The target was Cmr5, a protein associated with the type III-B CRISPR RAMP module, from a Candidatus Bathyarchaeota archaeon; the sequence used may be just one domain. The site was a mostly helical surface with adjoining loops, mixing aromatic, aliphatic and charged side chains. All complexes here were modelled, so both the structures and the binding outcomes are predictions, not measurements.

Target sequence: MSPKKTGENGDKIPVSKSLLNGFFQLILERRLSEAERSLEEIETKIRAEGLNEFNRGFIRALKGILLMHRSNDQYVFLSSLNPNNIDALRKYYQEFTRDAGNMLHGDYDRGYFLAMAKYIYFMLKHAESSRKMGYHLY

Starting minibinder, 91 residues: MTREEKVKRAYRKYEENRERIREIAREVVEEEGPPGEDPEVVEGKTDPMIAQFAAFVVAPPEEAEEYGKRNARLIKKLAEKDGPILKEILQ

Mutations always refer to the binder. Each candidate was built on the baseline, meaning the best design up to that point, and compared with it.

The first candidate was E4→R/A10→G, at two helix 1 positions with no lasting target contact. It was favored by the calculation and became the baseline. Neither new residue engaged the target, though the target's L104 traded contact with binder V7 for binder V58. The contacts offered no clear explanation for the gain.

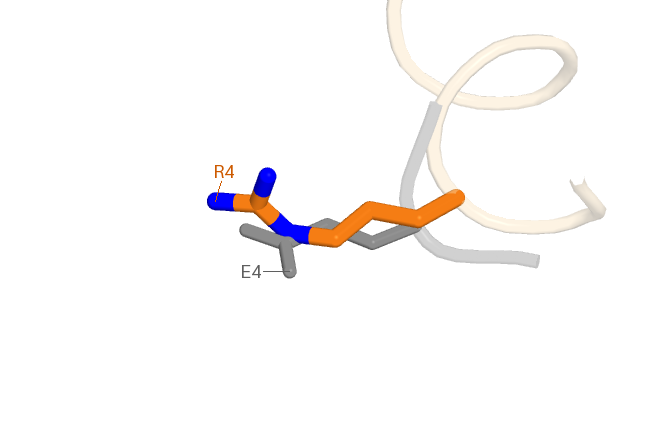
E4→R, with no target residue near enough to draw; close-ups show the old side chain in gray, the new in orange and target residues in blue. Dashes in these pictures mark polar contacts in a single prediction; the description keeps to bonds found in a majority of the models.

In E37→R/R70→T, the loop residue E37 had been near the target's similarly charged D73, while R70 in helix 3 had paired with target E95, close to K91. The modelled interface deteriorated sharply. R37 gained a salt bridge to D73, but T70 lost touch with the target and the binder shifted. Losing the E95 pairing was a plausible cause, though the mutations were not separated.

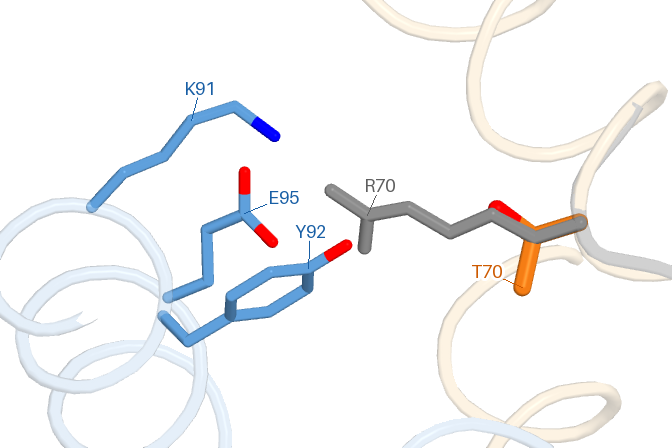
R70→T with target K91, Y92 and E95.

G44→W replaced a helix 2 glycine that only grazed the target's R60, L67 and M68. This was predicted to be deleterious. The tryptophan lay against target R60, K63 and L67, so added contact was not enough. An indole may have been too bulky for this spot.

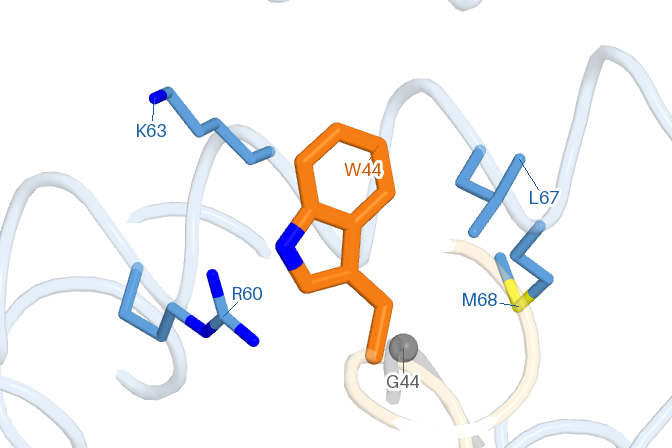
G44→W with target R60, K63, L67 and M68.

Next came V58→Y/E66→W. V58 in helix 2 had rested against target L104 and H105, and E66 in helix 3 had formed a salt bridge with target K91. The calculation strongly disfavored the pair and could not place the binder reliably. Crowding at the target loop or loss of the charge pair could have been responsible.

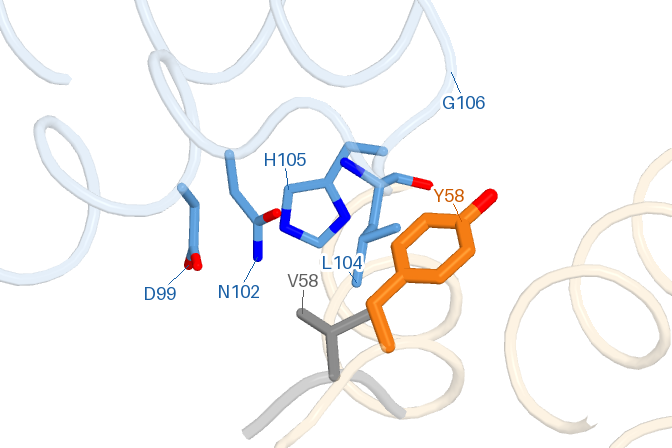
V58→Y with target D99, N102, L104, H105 and G106.

E63→Q removed the charge from a helix 3 residue that paired with target R98. The change was predicted to be neutral. Glutamine hydrogen-bonded to the same arginine, suggesting that a negative charge was dispensable here.

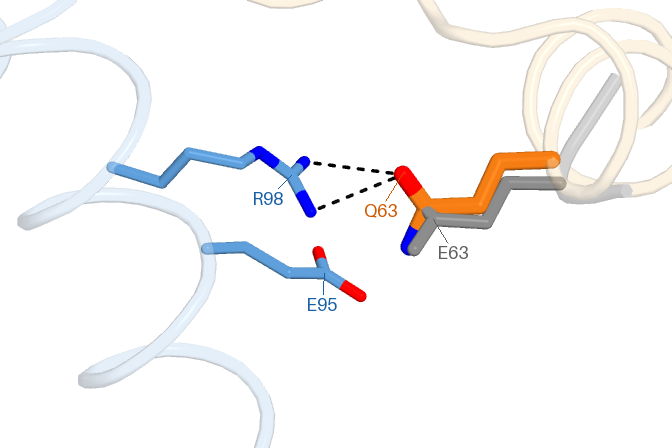
E63→Q with target E95 and R98.

Y11→N/R73→F combined two quite different positions. Y11 in helix 1 had lain along target L104, H105 and G106, hydrogen-bonding to the G106 backbone and to D109, whereas binder R73 in helix 3 had no stable contact. The pair was predicted to be highly deleterious, and no trustworthy binding mode emerged. I suspected mainly the loss of Y11, since asparagine lacks both its ring and its reach, but F73 could have contributed.

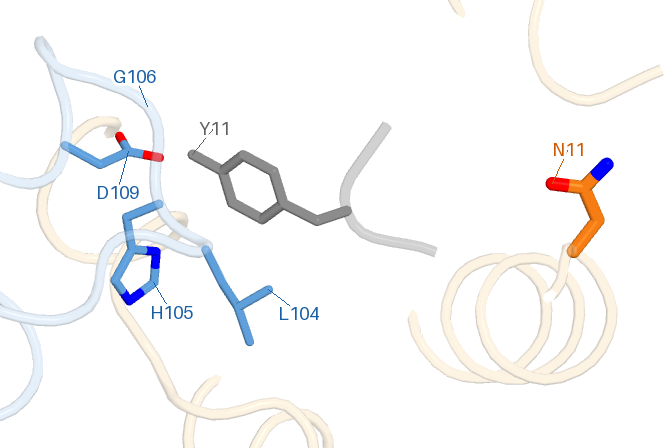
Y11→N, laid onto the earlier design's pose, with target L104, H105, G106 and D109.

D47→Y/V58→N altered two helix 2 residues: D47 had touched target Y112 and formed a salt bridge with R60, and V58 had contacted L104 and H105. The modelled interface deteriorated badly. Y47 met target R60, Y108 and Y112 and hydrogen-bonded to D109, while N58 hydrogen-bonded to H105. Those contacts apparently could not make up for losing the salt bridge, the valine's packing, or both.

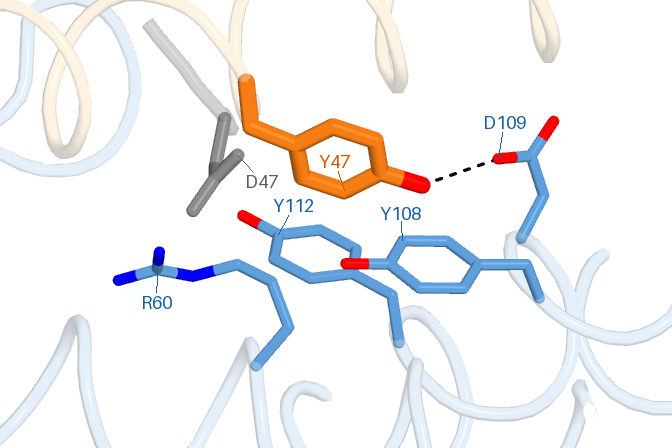
D47→Y with target R60, Y108, D109 and Y112.

G44→A/V58→T changed the glycine lightly touching target R60, L67 and M68, along with the valine beside L104 and H105. The modelled interface improved, and both mutations were carried forward. A44 settled against target L67, T58 both touched and hydrogen-bonded to H105, and binder V41 reached target S71. Asparagine had also hydrogen-bonded to H105, so any advantage of threonine probably involved keeping valine's compact, branched shape as well.

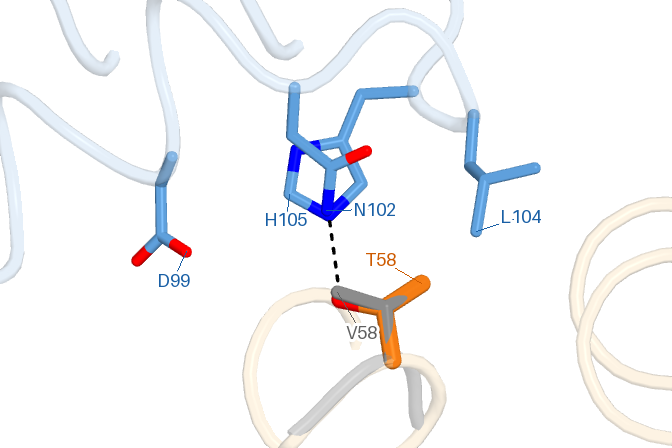
V58→T with target D99, N102, L104 and H105.

In K8→M/E15→A, both in helix 1, K8 had leaned on target L104 and E15 had just brushed G106. This candidate was disfavored by the calculation. M8 kept the leucine contact and A15 had none to speak of, changes too small to explain the result well.

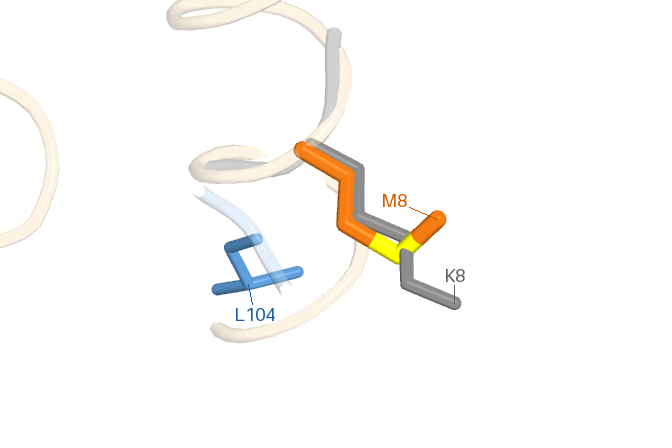
K8→M with target L104.

P48→H replaced a helix 2 proline that sat against target F77. It was predicted to be beneficial and joined the baseline. Histidine kept F77, added target M68 and hydrogen-bonded to Y112, while binder A55 and P60 picked up target F113 and R98. Binder K45 and D47 lost their contacts with M68 and Y112. A ring with polar nitrogens likely suited this patch by offering both packing surface and a partner for the tyrosine.

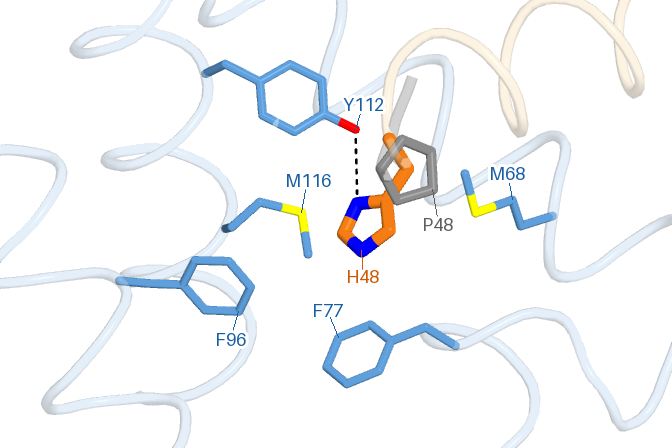
P48→H with target M68, F77, F96, Y112 and M116.

V7→I/E40→D involved a helix 1 valine at the fringe of target L104 and a helix 2 glutamate lying against L67. The calculation showed no real preference. Both replacements kept much the same contacts, as one might expect from conservative swaps.

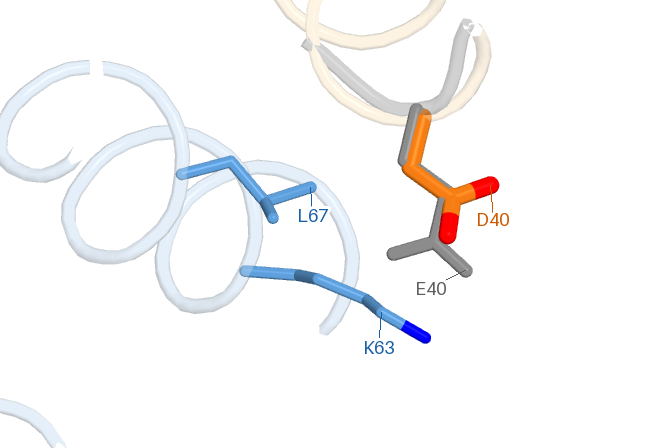
E40→D with target K63 and L67.

R18→Y/K45→V took out two positive residues: R18 in helix 1 had paired with target D109, and K45 in helix 2 had paired with D73 and touched V76. The net effect was predicted to be neutral. Y18 only skimmed target Y108, but V45 met M68 and Y75, and binder E37 and V41 also reached Y75. Either the salt bridges mattered little or the new contacts offset them.

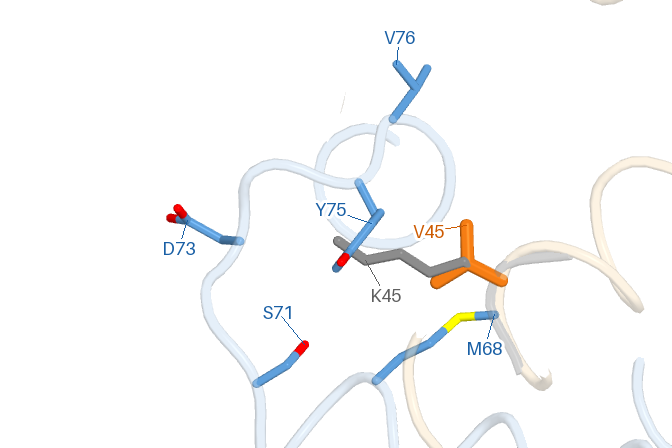
K45→V with target M68, S71, D73, Y75 and V76.

With Y14→H/E40→G, the old residues were a helix 1 tyrosine marginally touching target D109 and the glutamate against L67. The modelled interface held about level. H14 remained marginal and G40 hardly reached L67, which suggested that neither original side chain was essential.

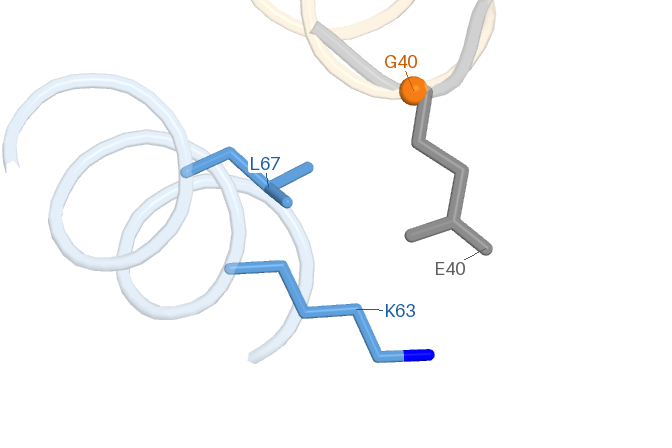
E40→G with target K63 and L67.

Y14→M changed that same tyrosine at the edge of target D109 by itself. It too was predicted to be neutral. Methionine was just as peripheral, consistent with a tolerant position, although binder T58 gained a hydrogen bond to target N102.

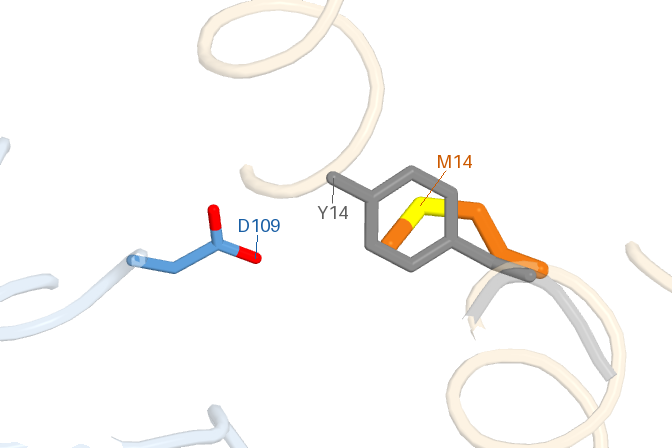
Y14→M with target D109.

A44→G reversed an earlier mutation, removing the methyl group that met target L67. The calculation neither favored nor disfavored it. Glycine made only faint contact with target R60 and M68. This hinted that T58 had supplied most of the earlier joint gain, though the baseline had since acquired H48.

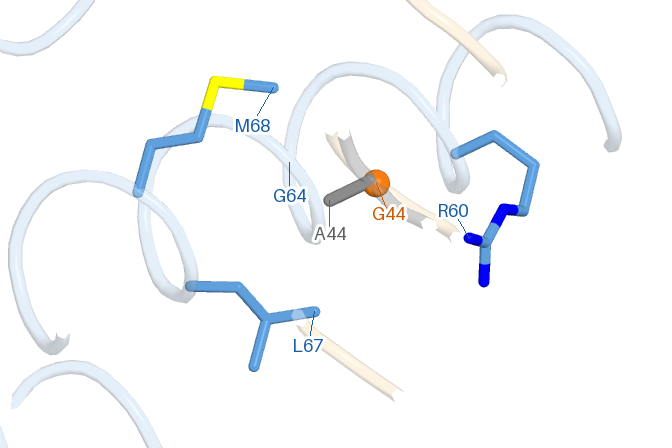
A44→G with target R60, G64, L67 and M68.

V7→I was then tried alone, at the position skirting target L104. The predicted outcome was essentially unchanged. Isoleucine still only grazed the leucine, so its extra carbon seemed to add nothing.

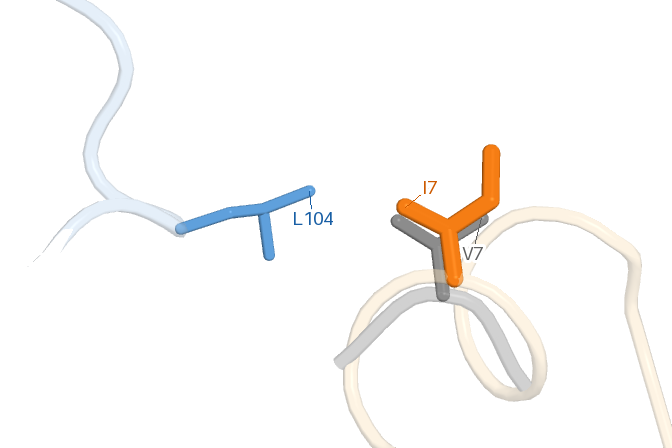
V7→I with target L104.

D38→N/E63→K altered a loop aspartate with no persistent target contact and the glutamate paired with target R98. Together they were predicted to be neutral. N38 stayed out of the interface, and K63 on the binder switched partners to target E95. With both charges available nearby, position 63 could apparently accommodate an acid, an amide or a base.

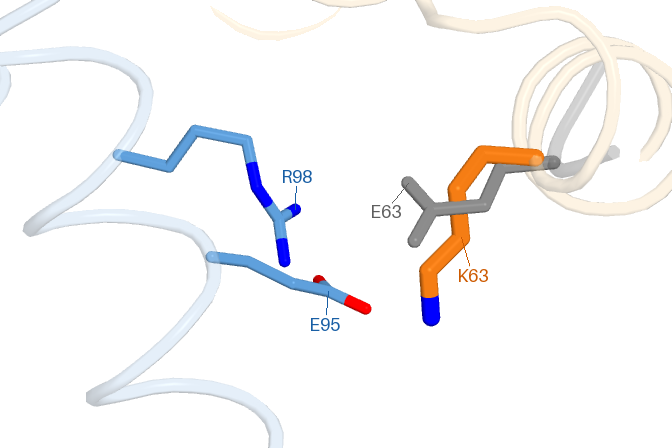
E63→K with target E95 and R98.

D38→Q/H48→W changed the same loop residue and the histidine that touched target M68 and F77 and hydrogen-bonded to Y112. The modelled interface neither improved nor deteriorated appreciably. Q38 made no stable contact. W48 kept M68 and F77, reached target F96 and M116, and had a backbone hydrogen bond with Y112. The patch seemed to have room for a larger ring without rewarding it.

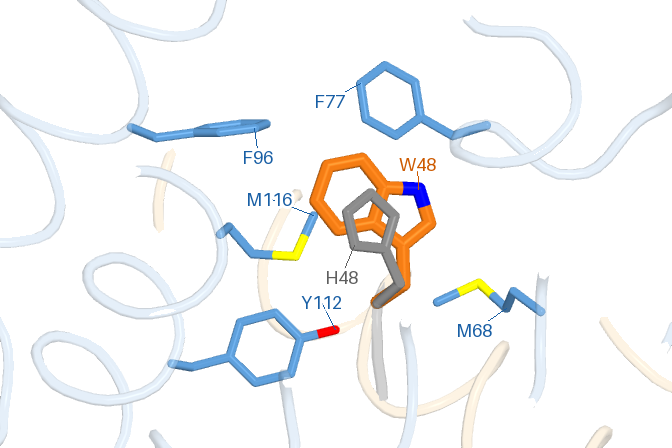
H48→W with target M68, F77, F96, Y112 and M116.

R70→K exchanged the arginine paired with target E95, near K91, for another base. This was predicted to be neutral. Lysine preserved the salt bridge, which, set beside the threonine candidate, supported the idea that positive charge mattered more here than the exact side chain.

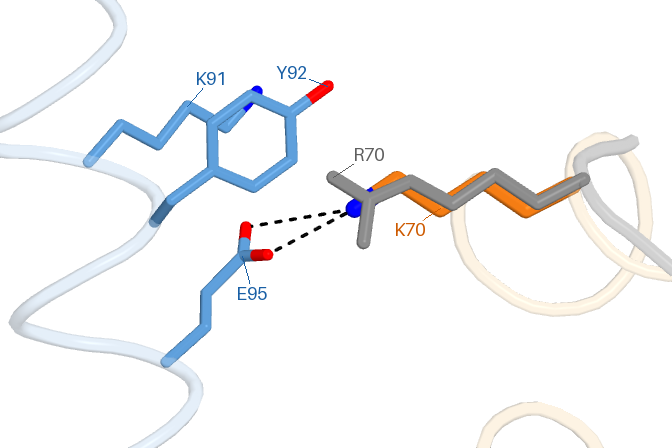
R70→K with target K91, Y92 and E95.

The best design was therefore the one carrying E4→R/A10→G/G44→A/P48→H/V58→T. The calculation favored it strongly over the start and modelled its interface with confidence.

Final sequence: MTRREKVKRGYRKYEENRERIREIAREVVEEEGPPGEDPEVVEAKTDHMIAQFAAFVTAPPEEAEEYGKRNARLIKKLAEKDGPILKEILQ

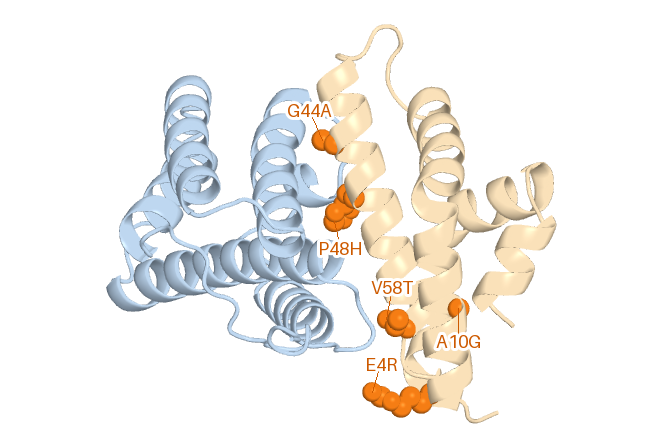
The final complex, with the target in pale blue, the binder in pale orange and side chains that differ from the start as orange spheres.

Overall, the predictions favored a binder whose helix 2 covered the target's hydrophobic surface with well-sized side chains. That meant a ring at 48, histidine or tryptophan, against target M68, F77 and Y112, and a small residue at 44 beside L67. Alanines 51 and 55 sat against target F113, though they were never varied. At the target's H105 loop, the preferred designs had a compact, branched residue at 58, ideally threonine, and tyrosine at 11 reaching G106 and D109.

The favored designs also kept binder D47 opposite target R60, E66 opposite K91, and arginine or lysine at 70 opposite E95. The evidence for these, as for Y11 and position 58, came largely from paired mutations and was less certain. Binder positions 7, 14, 38, 40 and 63 tolerated the changes tried, as did 18 and 45 when changed together. The predictions argued against tryptophan at 44 and, more tentatively, against tyrosine or asparagine at 58, shortening Y11, replacing K8 and E15 together, or trading the charges at 47, 66 and 70 for uncharged side chains, even where that brought more contact.